Antibody variants against arsenate reductase

Our target was arsenate reductase from Pseudomonadota, with this sequence: MITYWHNPRCSKSRAGLAFFEEKGVTVDVRLYQKDGPTLAELTKVQALLDVPAIQMMRRKDALFKELNLSADMDDAALLAAMAEHPALIERPIAFTATTARIGRPTEALAELL

We began with this antibody Fv, numbered sequentially along each chain: VH: QVQLVQSGAEVKKPGASVKVSCKASGYSLADRTMNWMRQAPGQGLEWMGWIFWDDAETTYADKFQGRVTFTLDTSISTAYMELSRLRSDDTAVYYCARKKWGVTDPGNYWGQGTLVTVSS VL: DVVMTQSPLSLPVTLGQPASISCRSSQSLLYIAGVQLLHWYLQKPGQSPQLLIYLASNRASGVPDRFSGSGSGTDFTLKISRVEAEDVGVYYCMQVLQARKTFGQGTKLEIK

All the structures and effects on binding that follow were predicted by computation, and none was measured at the bench.

The first mutant, VL Y31F, was predicted to bind far better than the starting design. In CDR-L1, the tyrosine had rested against the target's Met73 and Ala77. Phenylalanine kept both and added Leu69 and Ala81, while neighboring VL Ile32 also reached Ala81 and VH Val103 eased away from target Ala76. Removing the hydroxyl probably let the ring settle more fully into this nonpolar patch. The change was carried forward.

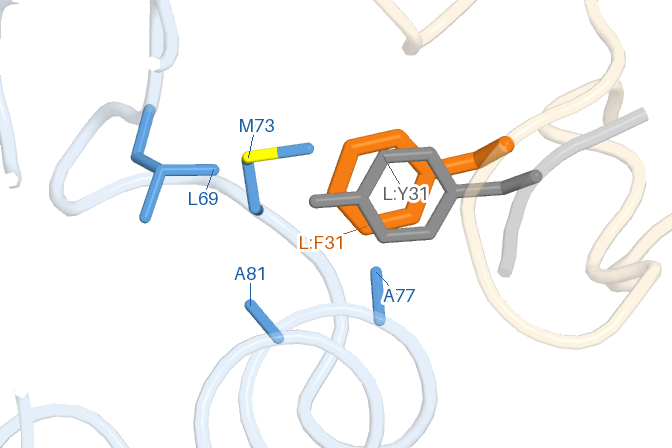
VL Y31F, with the old side chain in gray, the new one in orange, and target Leu69, Met73, Ala77 and Ala81 in blue. Only one of the repeated predictions is pictured each time, with dashes for its possible hydrogen bonds; the text follows the consensus of the predictions, so the two can differ.

At the same position, VL F31L was predicted to weaken binding greatly relative to the best design so far. The complex could not be modelled reliably, so we had no leucine contacts to compare. Leucine is also hydrophobic, but smaller and branched, which suggested that this patch called for a broad, flat ring. Phenylalanine stayed.

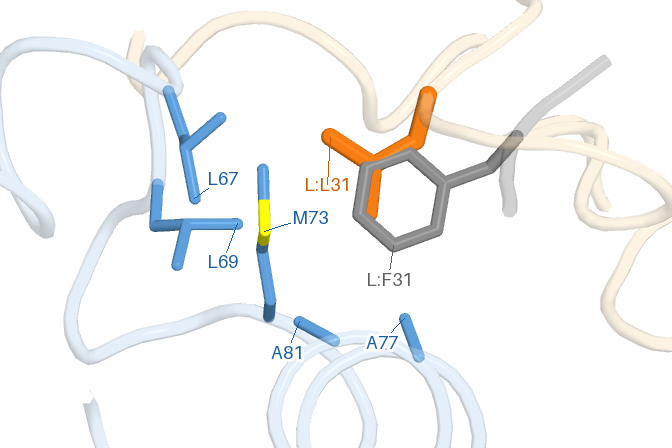
VL F31L, shown with target Leu67, Leu69, Met73, Ala77 and Ala81.

The combination VH R32K + VH D55A + VH G102I was computed to be highly unfavorable. In CDR-H1, Lys32 traded the arginine's contact with target Pro52 for a salt bridge and a hydrogen bond to target Asp50. In CDR-H2, Ala55 gave up a salt bridge to target Arg59, and in CDR-H3, Ile102 lost the glycine's backbone hydrogen bond to target Asp75. The antibody shifted on the surface, making some new contacts but pulling VH Thr33 off target Ala71 and breaking its hydrogen bond to Asp72. We could not assign the cost to any one change, and none was kept.

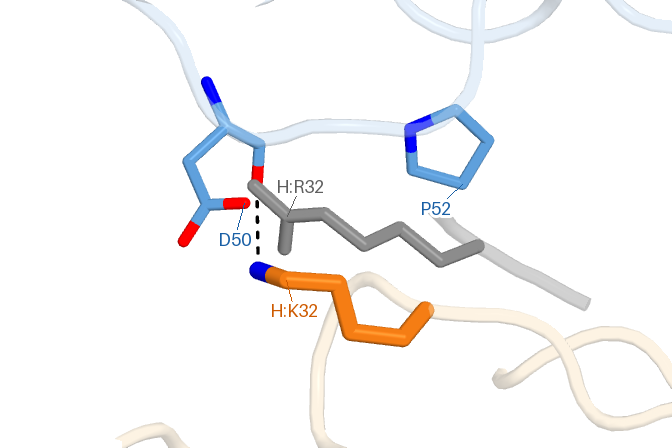
VH R32K near target Asp50 and Pro52, with the earlier binder superimposed on the new pose.

Next came VH V103W, which was predicted to impair binding. This CDR-H3 valine had lightly brushed the target's Thr43, Gln46, Asp75, Ala76 and Leu79. Tryptophan made firm contact only with Thr43, and VL Leu37 came away from target Ala77. The bulky ring may have disturbed the neighboring fit, and valine was retained.

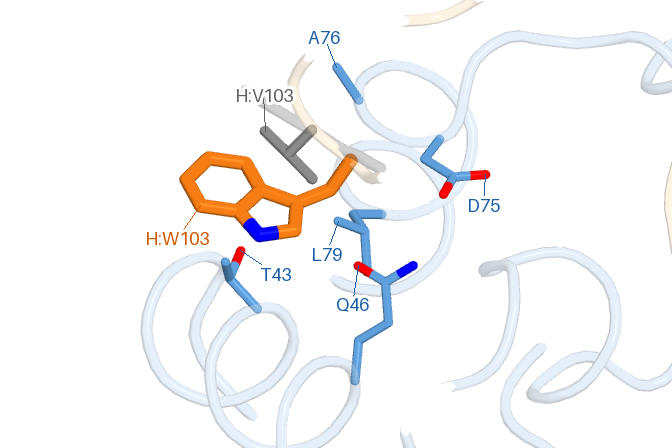
VH V103W among target Thr43, Gln46, Asp75, Ala76 and Leu79.

VH D31G, in CDR-H1, was predicted to improve binding. The aspartate had lain against target Gln55 and hydrogen-bonded to it, whereas glycine only grazed Pro52, Ile54 and Gln55. But VH Asp54 now formed a hydrogen bond to Gln55, as it had in the starting design. Perhaps that glutamine was better served by one acidic partner, without a second crowding it. This mutant became the best design so far.

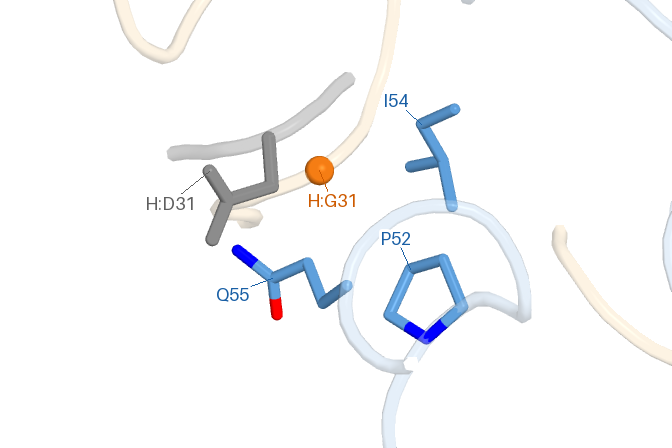
VH D31G beside target Pro52, Ile54 and Gln55.

With VH D54W, in CDR-H2, the antibody was predicted to bind worse. The hydrogen bond to target Gln55 disappeared, and tryptophan found no lasting partner. VH Trp50 also lost contact with target Ser70. New hydrogen bonds, from VH Trp101 to target Asp50 and from VL Gln98 to target Asn68, evidently did not compensate. A small hydrogen-bond acceptor seemed to suit this spot, so aspartate remained.

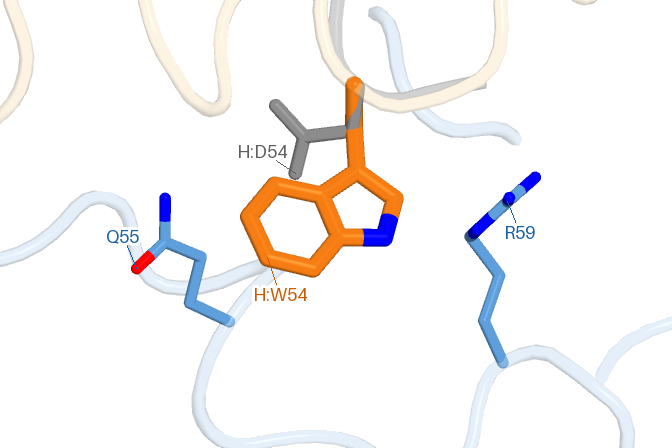
VH D54W, shown with target Gln55 and Arg59.

The CDR-H3 change VH W101E was predicted to leave binding about the same. Tryptophan had stretched across the target's Gln46, Asp50, Val51 and Pro52, while glutamate merely skimmed Pro52. The contacts did not explain why so much packing could be lost at so little cost. The change was not adopted.

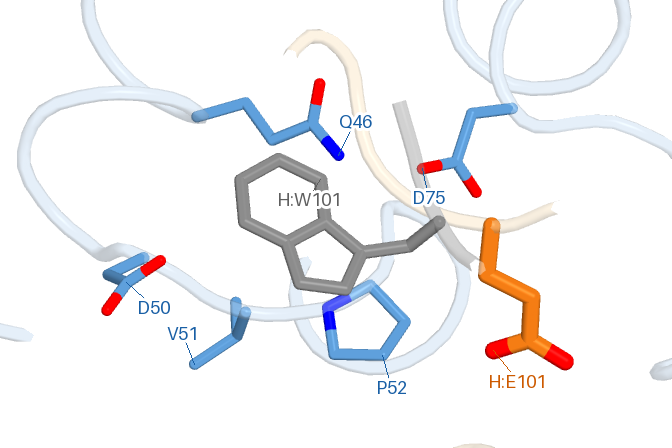
VH W101E alongside target Gln46, Asp50, Val51, Pro52 and Asp75.

Together, VH R32G + VH V103W + VL H39F were predicted to diminish binding. VH Gly32 lost the arginine's contact with target Pro52. VH Trp103 this time lay against the target's Leu39, Thr43, Asp75, Ala76 and Leu79. In CDR-L1, Phe39 still touched target Asp74 but could not supply the histidine's hydrogen bond. VL Gln98 gained contact with target Asn68, while VL Ile32 and VL Leu37 let go of target Ala80 and Ala77, respectively. The lost hydrogen bond and looser CDR-L1 may have outweighed the tryptophan's wider reach, though the effects could not be separated. All three changes were dropped.

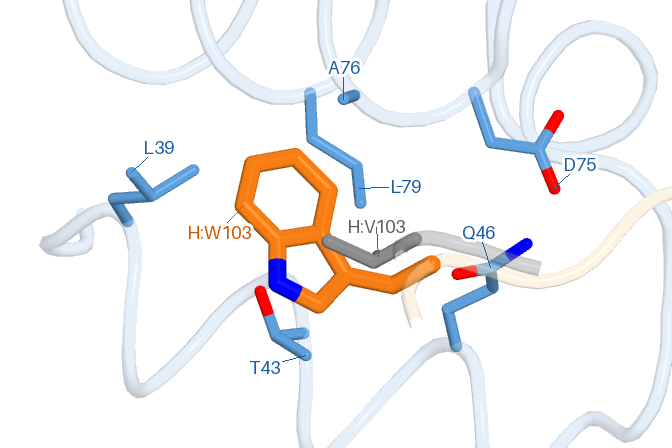
VH V103W in the triple mutant, with target Leu39, Thr43, Gln46, Asp75, Ala76 and Leu79.

Back in CDR-H2, VH D55Q was computed to be roughly neutral. Aspartate had formed salt bridges with the target's Arg59 and Lys60, and glutamine replaced them with a hydrogen bond to Arg59. A neutral polar partner therefore seemed sufficient here. The best design so far kept its aspartate.

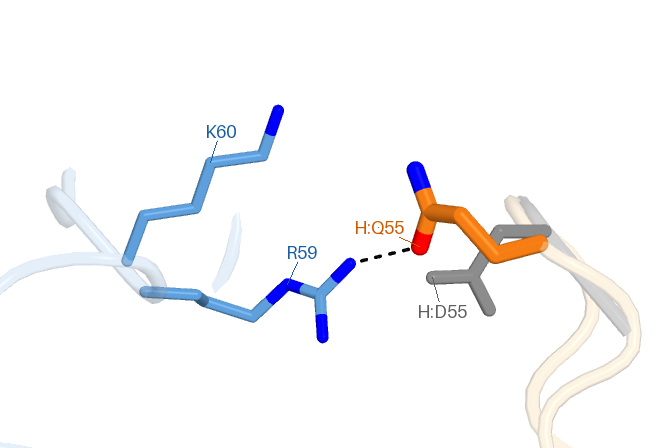
VH D55Q next to target Arg59 and Lys60.

VL A99P was predicted to make little difference to binding. In CDR-L3, alanine had only just reached target Ser70, and proline sat against both Ser70 and Asn68. VL Gln98 also gained a hydrogen bond to target Asn68, and VL Leu37 met target Asp74. The extra contacts brought no clear computed benefit, and alanine stayed.

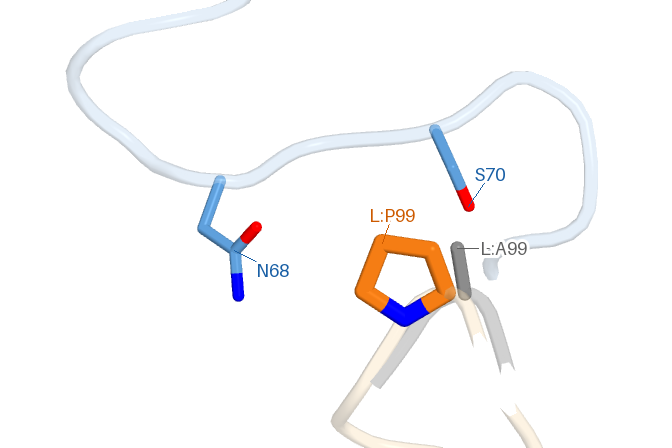
VL A99P beside target Asn68 and Ser70.

The mutant VH R32Q + VH W101Y + VH N108Y was predicted to strengthen binding. VH Gln32 touched target Pro52 more lightly than arginine had. VH Tyr101 lost the tryptophan's contact with target Gln46 but still covered Asp50, Val51 and Pro52, and it hydrogen-bonded to both the side chain and the backbone of Asp50. VH position 108, also in CDR-H3, had no persistent target contact before or after, and VL Leu55 drew back from target Asp74. The tyrosine's bonds to Asp50 offered a plausible explanation, but no mutant isolated them. All three changes entered the best design so far.

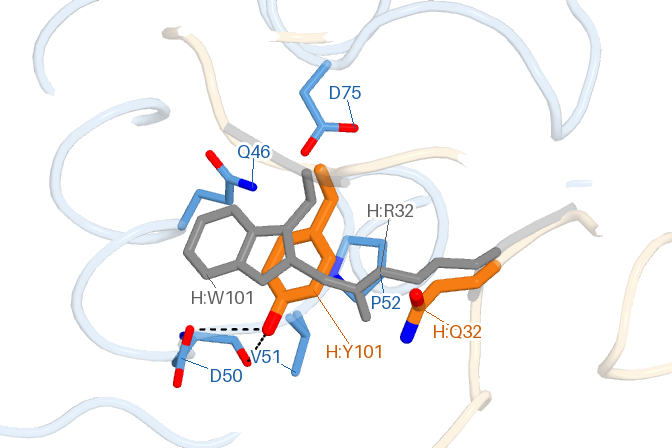
VH W101Y and VH R32Q, with target Gln46, Asp50, Val51, Pro52 and Asp75.

On that background, VH N35W was computed to be unfavorable. This CDR-H1 asparagine had hydrogen-bonded to target Asp72. Tryptophan also bonded to Asp72 and pressed against it, so the contacts alone did not account for the result. Because VH Thr33, VH Trp50 and VL Lys101 already surrounded that aspartate, crowding was a possible cause. Asparagine was kept.

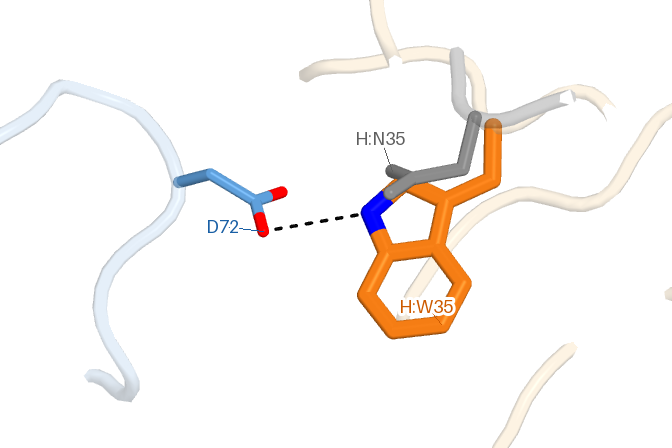
VH N35W next to target Asp72.

VH G31E + VH P106G + VL L55I was predicted to bind worse than the best design so far. VH Glu31 replaced the glycine's faint contacts with packing against target Pro52 and a backbone hydrogen bond to Gln55. Gly106 in CDR-H3 stayed at the fringe of target Asp74, and Ile55 in CDR-L2 at the fringe of Asp74 and Ala76, like the residues they replaced. Other contacts appeared, including a salt bridge from VH Asp55 to target Lys60, while VH Val103 lost its hold on target Thr43. No clear cause emerged, and the changes were set aside.

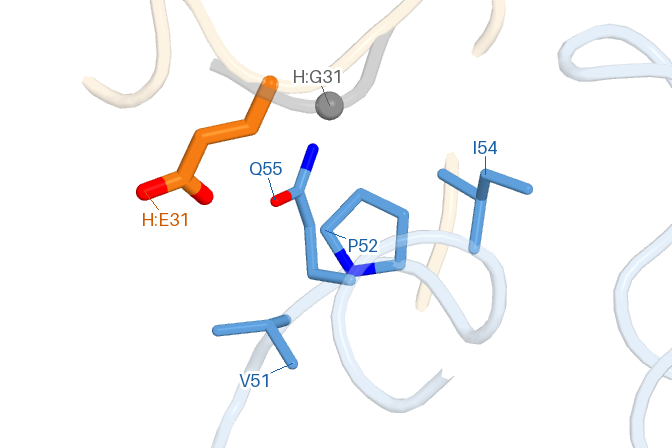
VH G31E near target Val51, Pro52, Ile54 and Gln55.

VL A99P then came up again on the updated design, and binding was predicted to be essentially unchanged. As before, proline turned the alanine's glancing contact with target Ser70 into closer contact with Asn68 and Ser70. The position appeared to accept either residue, and it remained alanine.

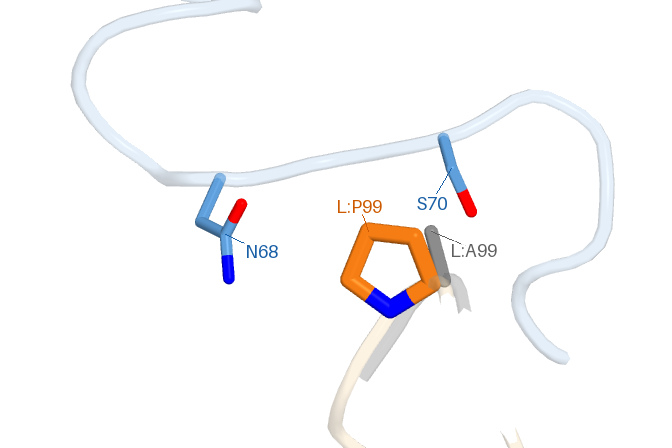
VL A99P on the updated design, with target Asn68 and Ser70.

In CDR-H3, VH P106K was predicted to weaken binding. Although target Asp74 lay nearby, lysine formed no salt bridge and touched it as faintly as proline had. VL Leu37 gained contact with that aspartate, but VH Val103 parted from target Thr43, as it had in the mutant containing VH Gly106. Proline may have helped hold the loop in shape, and it was retained.

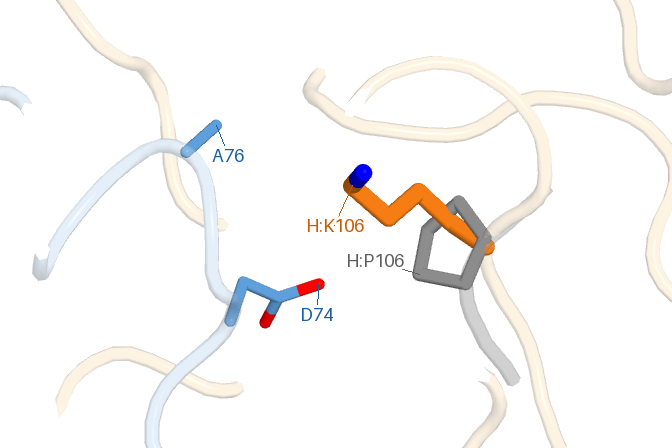
VH P106K near target Asp74 and Ala76.

The best design overall thus carried VH D31G + VH R32Q + VH W101Y + VH N108Y + VL Y31F. It was predicted to bind far better than the starting design, and its interface was modelled with confidence.

Its sequence was: VH: QVQLVQSGAEVKKPGASVKVSCKASGYSLAGQTMNWMRQAPGQGLEWMGWIFWDDAETTYADKFQGRVTFTLDTSISTAYMELSRLRSDDTAVYYCARKKYGVTDPGYYWGQGTLVTVSS VL: DVVMTQSPLSLPVTLGQPASISCRSSQSLLFIAGVQLLHWYLQKPGQSPQLLIYLASNRASGVPDRFSGSGSGTDFTLKISRVEAEDVGVYYCMQVLQARKTFGQGTKLEIK

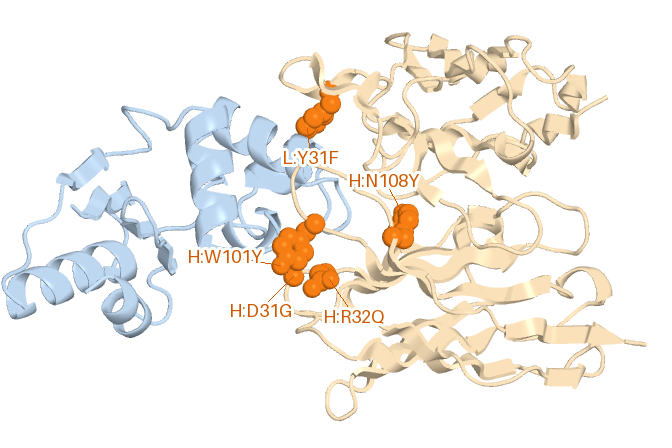
The whole final complex, with the target in pale blue, the binder in pale orange, and side chains that differ from the start as orange spheres.

So what did this target want from a binder? Most clearly, the predictions favored a nonpolar aromatic ring at VL 31, facing the target's Leu69, Met73, Ala77 and Ala81, with hydrophobic VL Ile32 and VL Leu37 alongside. The favored design also met the target's acidic residues with hydrogen-bond donors and positive charges. Target Asp72 was held by VH Thr33, VH Asn35 and VL Lys101, target Asp74 by VH Lys99 and VL His39, and target Asp75 by the backbone of VH Gly102. The rings of VH Trp50 and VH Phe52 covered the surface around target Ala71. Most of these supporting positions were never varied alone, so their importance was inferred from the structures.

Around target Gln55, the predictions favored glycine at VH 31 and aspartate at VH 54, while target Arg59 accepted either aspartate or glutamine at VH 55. Tyrosine at VH 101 was favored in company with VH Gln32 and VH Tyr108, although position 101 had also tolerated glutamate in place of tryptophan. The predictions argued against leucine at VL 31, lysine at VH 106, and tryptophan at VH 35, 54 or 103, and a larger side chain or an added contact was no guarantee of stronger predicted binding.